# Mutating a nanobody against a Flavihumifacter-type HPF/RaiA protein

Target, an HPF/RaiA family ribosome-associated protein from an unclassified Flavihumibacter: MTIEIHSPYQKVDEKFLLELEKEIMHLSNLNKNISRAEINFRIDDPASLENKICEIRLTIYSDNLFSRRVSSSFEEAAREVIGDLHSKVVNQALLKNELPDELTTSIEI

Starting nanobody (VHH): QVQLVESGGGLVQAGGSLRLSCAVSGRTLSIYSVGWFRQAPGKEREFVAGIIARSNIIYVADSAKGRFTISRDNAKNSVYLQMDSLKPEDTALYYCAARDKEYVPNYDDESNYDYWGQGTQVTVSS

Modelled complex:
């Protein structure tokens, strides 16, 4: 699986990106058809306190799942995107009658 | 001692493709993050694309997004830059560079790279 990061004008800590990779690989375990993740970090309105955007597009077979969030930090926006994509990945796996290996992983808090 | 050697540069028509290679010798490639940089005449050297050590994470500069792809072949100890849809603005001397630190704050900052190749010229005619 390939993870492509786009952050041309905004720096995100590489340590956080490696942690984000682990979260994306977990989504791949829930749905084995995920082949690619494209992550885009950008700043929207510079006058807004909440202007850090994270977009993630997952390529699943011949389709994709997409999520976008804005927050006061890129790390928080990414966490919100991962939470949204988790629901979407699970729902798609259930609709395709593909049972994920660990249905309870996200509720282990 | 690690050494980097770029190859695959040349002259190509606009809209064409080239594949650059960066051969790493002396050490195993997988322990390095590798970046491609380019410098056009009269301009500052700029980041093009990079790959993080021991990961599936790549970076691509906005100017190269959708056109350039970076990859790593650990068996050949090489990093590749596939350049498609080439434009005259892509004309530059292309360098590969390596860093052995797992974490850096700025992956596109050339000062974070410890080892550099000699460069390979890419010329795109209109």
């Amino acid at each position: 699986m390939t993870i492509e990061i786009h952050s041309p004008y905004q720096k995100v800590d590489e340590k956080f990106l490696l942690e984000l990779e682990k979260e994306i690989m977990h989504l791949s375990n829930l749905n084995k058809n995920i082949s690619r993740a494209e992550i885009n970090f950008r700043i929207d309105d510079p006058a807004s306190l909440e202007n850090k955007i994270c977009e993630i597009r997952l390529t699943i077979y011949s389709d994709n799942l997409f999520s976008r969030r804005v927050s006061s930090s890129f790390e928080e926006a990414a966490r919100e995107v991962i939470g949204d994509l988790h629901s979407k990945v699970v729902n798609q796996a259930l609709l395709k009658n593909e049972l994920p290996d660990e249905l309870t992983t996200s509720i282990e808090i | 001692q690690v050494q980097l050697v770029e190859s695959g540069g040349g002259l190509v028509q606009a809209g064409g493709s080239l594949r650059l290679s960066c051969a790493v010798s002396g050490r195993t490639l997988s322990i390095y993050s590798v970046g491609w940089f380019r410098q056009a005449p009269g301009k500052e050297r700029e980041f093009v694309a990079g790959i993080i050590a021991r990961s599936n994470i790549i970076y691509v500069a906005d100017s190269a997004k959708g056109r350039f792809t970076i990859s790593r072949d650990n068996a050949k100890n090489s990093v590749y830059l596939q350049m498609d849809s080439l434009k005259p603005e892509d004309t530059a001397l292309y360098y590969c560079a390596a860093r052995d630190k797992e974490y850096v704050p700025n992956y596109d900052d050339e000062s974070n790279y410890d080892y550099w190749g000699q460069g390979t010229q890419v010329t795109v005619s209109s």

The site comprised the target's first strand and the loop and helix after it. The binder's CDR2 paired with the strand at target Ile3 and Ile5, while CDR3 reached target Lys11 and Glu14. Numbering is sequential along each chain, not by an antibody scheme. The structures and binding effects here, however plausible, were computed rather than measured.

## Tyr103 to Pro

The bottom line on Tyr103 to Pro was greatly improved predicted binding. In CDR3, the tyrosine had rested against target Glu14, Lys15 and Leu18, and proline kept only the first two. The contacts don't explain the gain, though proline may have stiffened the loop in a useful shape. This became the working design.

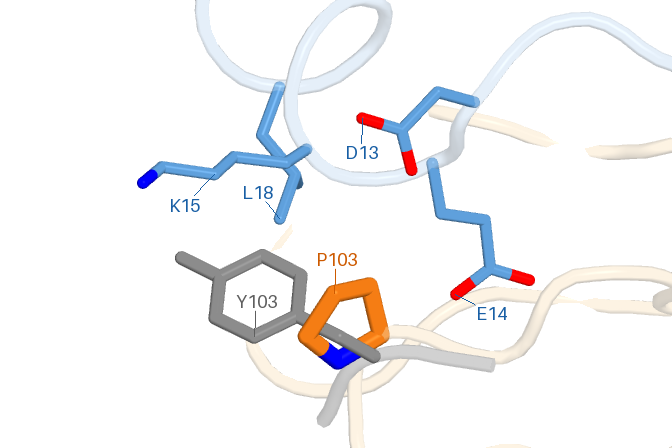
Tyr103 to Pro near target Glu14, Lys15 and Leu18, with the old side chain gray, the new one orange and target residues blue. The close-ups each come from a single predicted structure, whose polar contacts are dashed; the discussion ignores those that don't recur across predictions.

## Ile58 to Gln and Tyr59 to Met

Following Ile58 to Gln and Tyr59 to Met in CDR2, the target was predicted to be bound far worse than by the working design. Glutamine preserved the backbone pairing but lost isoleucine's contacts with target Thr2 and Glu4. Methionine gave up tyrosine's hydrogen bond to target Glu14 and most of its packing. Either mutation could have been responsible, and neither was kept.

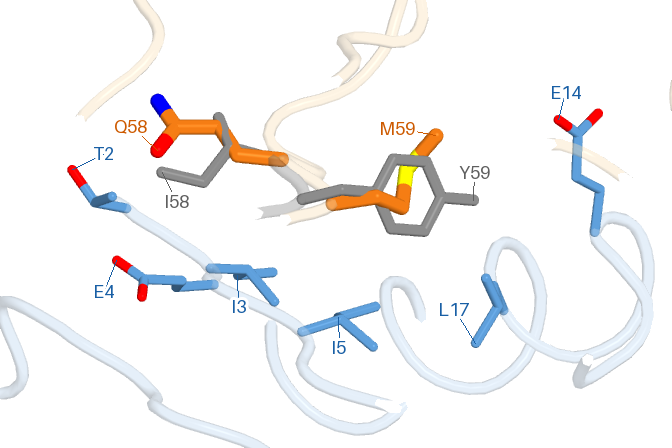
Ile58 to Gln and Tyr59 to Met beside target Thr2 through Ile5, Glu14 and Leu17.

## Asn56 to Pro

The computed verdict on Asn56 to Pro was a loss. This CDR2 position still paired with target Ile3, but proline, lacking both a backbone NH and a side-chain amide, could not reproduce asparagine's hydrogen bonds to target Glu21. A new bond from binder Ser55 to that glutamate apparently fell short of compensating.

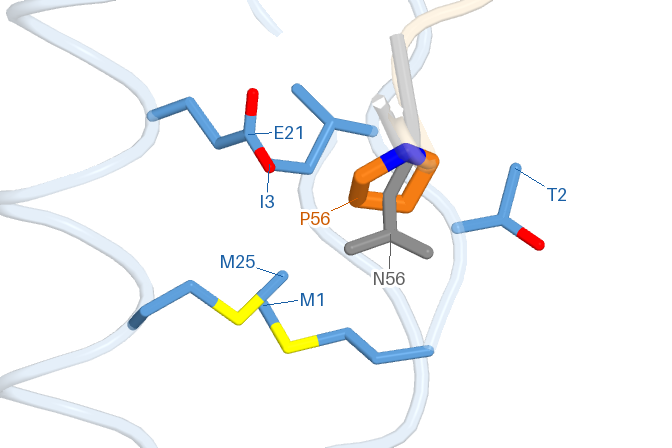
Asn56 to Pro with target Ile3, Glu21 and Met25.

## Ile52 to Ser and Arg99 to Ser

Once Ile52 to Ser and Arg99 to Ser were made, binding was expected to be far poorer. Ile52 in CDR2 had touched target Glu14, and Arg99 in CDR3 had formed a salt bridge with it. The mutant could not be placed reliably on the target, so blaming lost support for Glu14 is only an inference.

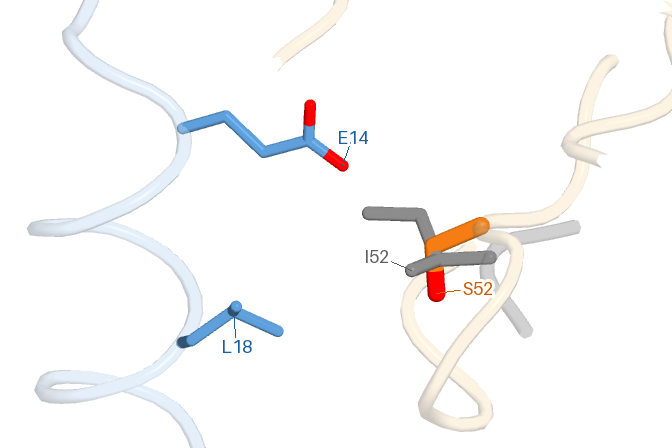
Ile52 to Ser near target Glu14 and Leu18.

## Tyr59 to Leu and Arg99 to Pro

After Tyr59 to Leu and Arg99 to Pro, modelled binding was reduced. Leucine retained contact only with target Ile5, and proline made no lasting contact, so both positions let go of target Glu14. Binder Tyr107 picked up a hydrogen bond to that glutamate, but it and binder Asp108 lost interactions with target Lys11.

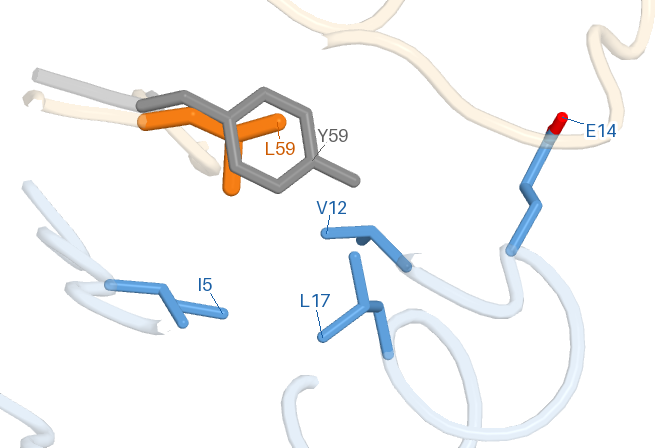
Tyr59 to Leu among target Ile5, Val12, Glu14 and Leu17.

## Val104 to Arg

With Val104 to Arg, the nanobody was expected to bind less tightly. This CDR3 residue bonded to target Glu14 through its backbone both before and after, and arginine added no salt bridge. Binder Tyr59, Asp62 and Tyr107 each lost some packing, suggesting that the longer side chain unsettled the fit.

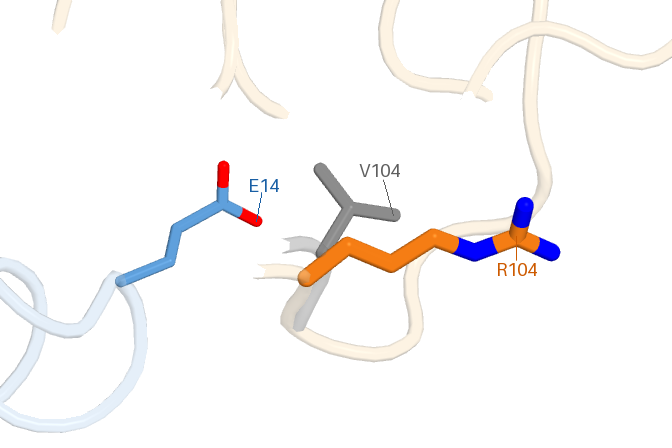
Val104 to Arg beside target Glu14.

## Arg99 to Asn

Arg99 to Asn came down to much poorer predicted binding. The short, neutral asparagine lost the salt bridge to target Glu14, and binder Tyr59 lost its hydrogen bond to the same residue. Made alone, this mutation pointed to the value of a positive charge within reach of that carboxylate.

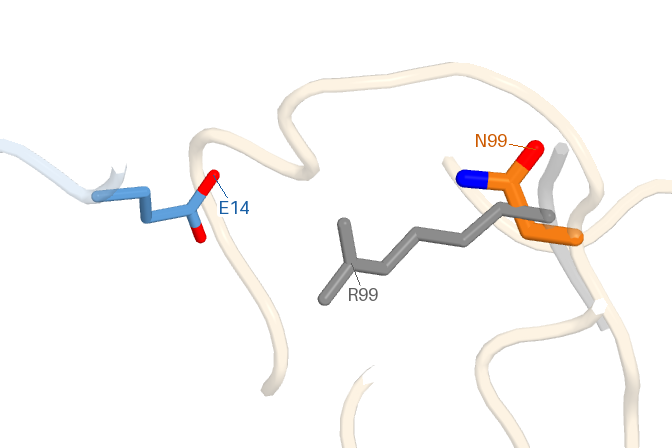
Arg99 to Asn with target Glu14.

## Tyr107 to Phe

With Tyr107 to Phe in CDR3, the modelled mutant held the target less well than the working design did. Tyrosine had leaned on target Lys11, whereas phenylalanine only grazed target Glu14. Hydrogen bonds from binder Tyr59 and Val60 also disappeared, so the hydroxyl may have helped position the loop and its neighbours.

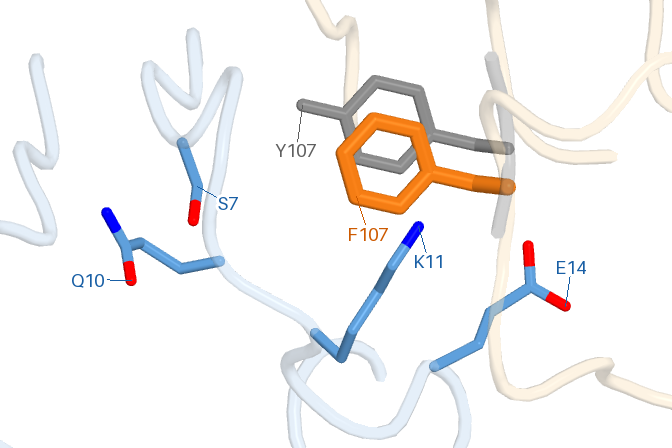
Tyr107 to Phe near target Ser7, Gln10, Lys11 and Glu14.

## Arg99 to His and Asp108 to Asn

For Arg99 to His with Asp108 to Asn, the predicted verdict was a heavy loss. The original CDR3 residues had formed salt bridges with target Glu14 and Lys11, respectively, and both replacements are largely uncharged. No dependable bound structure emerged, leaving the new contacts unknown.

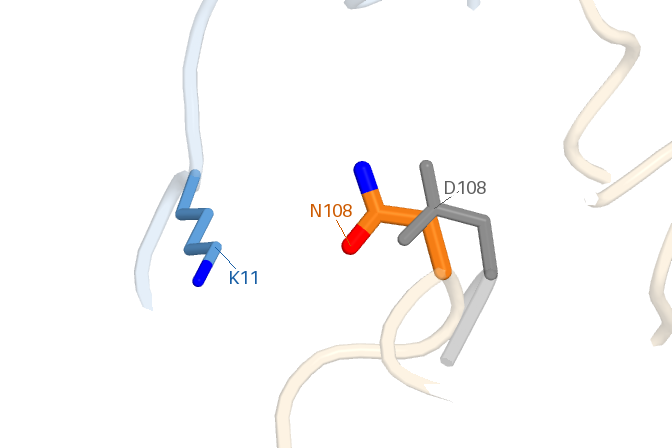
Asp108 to Asn beside target Lys11.

## Arg99 to Lys

When Arg99 to Lys was made, computed binding was poorer. Lysine kept the charge but had no stable contact with target Glu14. From this position, arginine's extra reach and broad guanidinium group probably mattered.

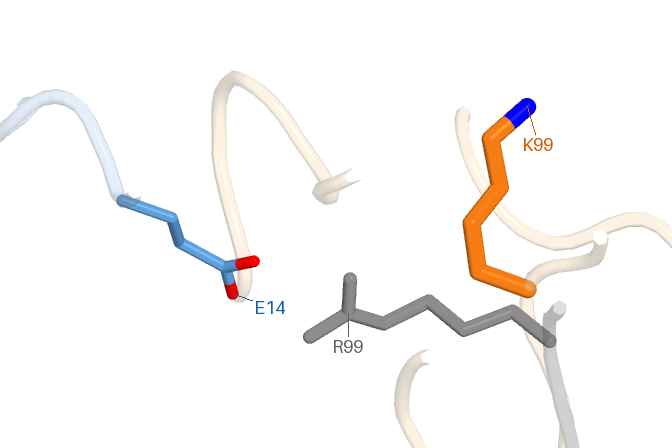
Arg99 to Lys near target Glu14.

## Tyr107 to Asp

Following Tyr107 to Asp, predicted binding was sharply reduced. Contact with target Lys11 vanished despite the complementary charge, and binder Tyr59 and Val60 suffered the same losses as with phenylalanine. The larger penalty suggested that the ring contributed as well as the hydroxyl. The working design still carried only Tyr103 to Pro.

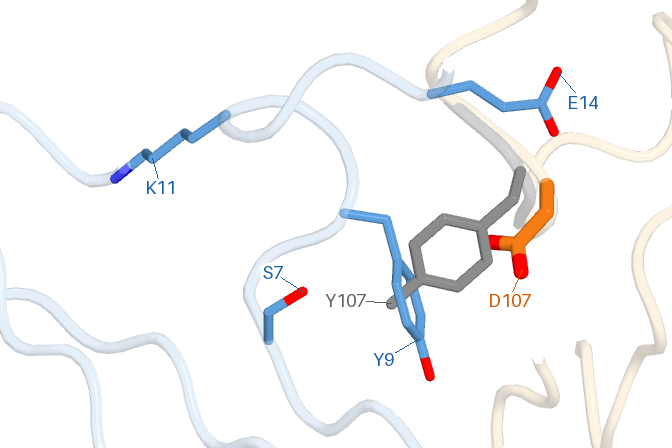
Tyr107 to Asp among target Ser7, Tyr9, Lys11 and Glu14.

## Ser33 to Lys and Asp108 to Gly

With Ser33 to Lys and Asp108 to Gly, the nanobody was expected to bind more tightly. Ser33 in CDR1 had made no consistent contact, but lysine formed a salt bridge with target Glu14, taking over from binder Arg99. Neighbouring binder Tyr32 gained a hydrogen bond to the same glutamate.

Glycine surrendered the salt bridge to target Lys11 and only brushed target Gln10. Recruiting CDR1 plausibly outweighed that cost, although neither mutation was tested alone. Both entered the working design.

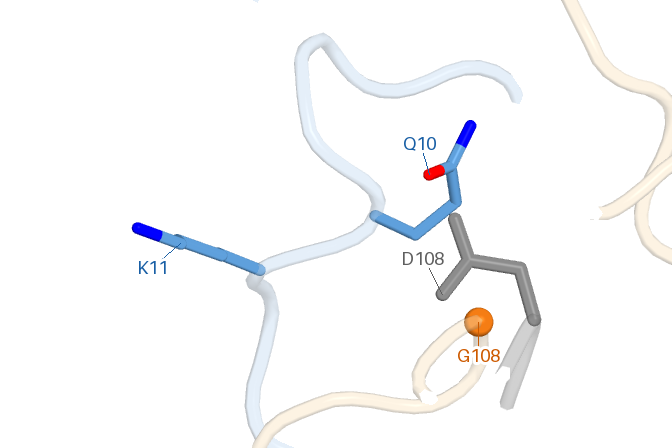
Asp108 to Gly beside target Gln10 and Lys11.

## Ile52 to Val

The upshot of Ile52 to Val was poorer predicted binding. Isoleucine had lightly touched target Glu14 and Leu18, while the smaller valine reached only Glu14. So faint a difference doesn't clearly explain the result.

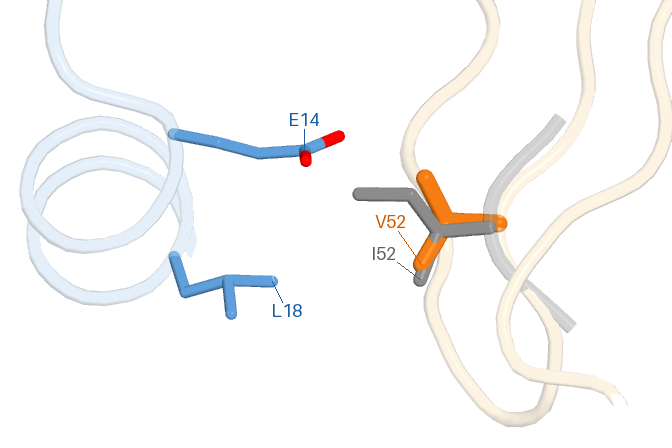
Ile52 to Val with target Glu14 and Leu18.

## Asn56 to Pro and Ile57 to Leu

After Asn56 to Pro and Ile57 to Leu, the target was predicted to be bound less well than by the working design. Leucine touched the same target residues as isoleucine, including Ile3, Leu17 and Leu18. Proline again removed the hydrogen bonds to target Glu21, making it the likelier culprit.

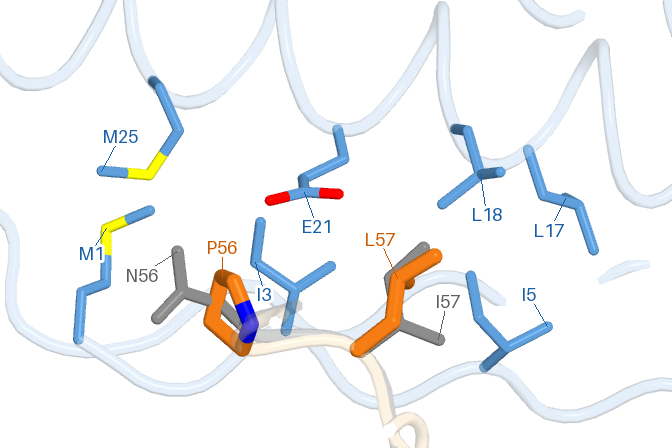
Asn56 to Pro and Ile57 to Leu near target Ile3, Ile5, Leu17, Leu18 and Glu21.

## Pro105 to Arg

The computed verdict on Pro105 to Arg was a gain. Proline in CDR3 had merely skimmed the target's loop. Arginine formed a salt bridge with target Asp13 and a backbone hydrogen bond with target Val12, so its charge and freed backbone NH probably both helped. Binder Tyr107 also settled against target Lys11 and Val12, although binder Val60 lost its pairing with target Ile5. The mutation was carried forward.

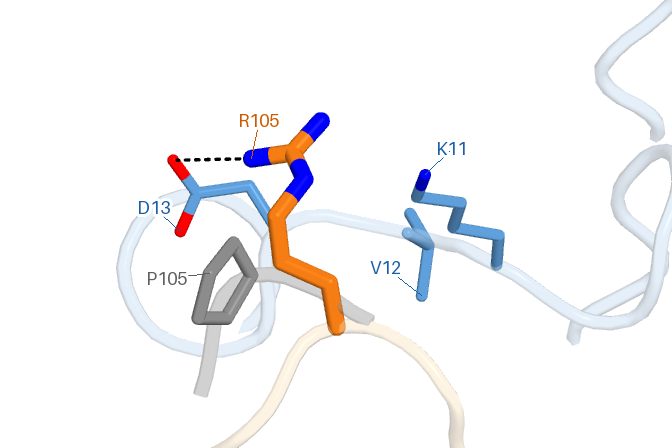
Pro105 to Arg beside target Lys11, Val12 and Asp13.

## Asn56 to Leu

Once Asn56 to Leu was made, binding was expected to be poorer. Leucine kept the backbone bonds and reached target Met25, but lost the side-chain hydrogen bond to target Glu21. Binder Arg105 also lost its backbone bond to target Val12. As with proline, nonpolar contact seemed a poor substitute for the amide, and asparagine stayed.

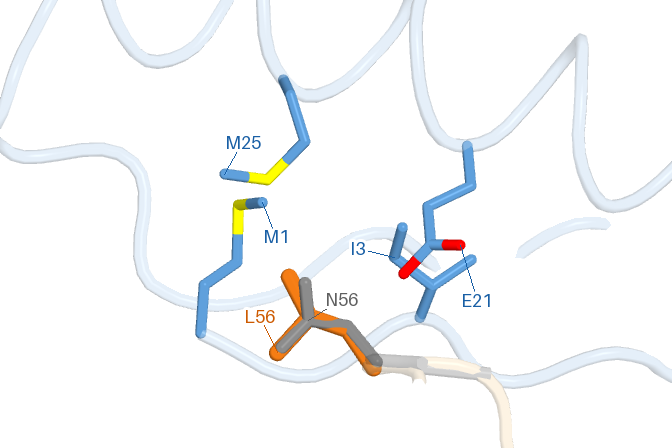
Asn56 to Leu among target Met1, Ile3, Glu21 and Met25.

## The final design and what this target wants

The best design combined Ser33 to Lys, Tyr103 to Pro, Pro105 to Arg and Asp108 to Gly. Its interface was modelled with confidence, and its predicted binding was far better than the starting nanobody's.

Final sequence: QVQLVESGGGLVQAGGSLRLSCAVSGRTLSIYKVGWFRQAPGKEREFVAGIIARSNIIYVADSAKGRFTISRDNAKNSVYLQMDSLKPEDTALYYCAARDKEPVRNYGDESNYDYWGQGTQVTVSS

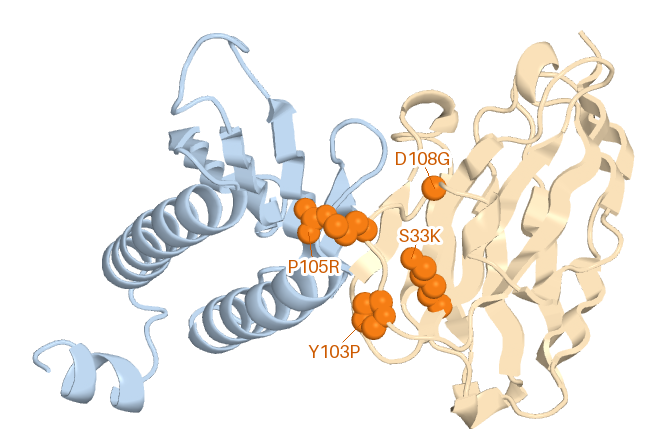
The final complex, with the target pale blue, the binder pale orange and side chains that differ from the start as orange spheres.

Along the target's first strand and helix, the predictions favored CDR2 backbone pairing, supported by hydrophobic Ile57 and Ile58, aromatic Tyr59, and a polar Asn56 bonding to target Glu21. They also favored a positive charge that actually reached target Glu14, supplied first by binder Arg99 and later by Lys33, with hydrogen bonds from binder Tyr32 and Tyr59. In CDR3, they preferred proline at 103, arginine at 105 facing target Asp13, and tyrosine at 107 against the target's loop.

The predictions argued against nonpolar residues at binder position 56, trimming Ile52, putting arginine at 104, or leaving target Glu14 without a charged partner. The salt bridge to target Lys11 appeared expendable, at least when binder Lys33 was present.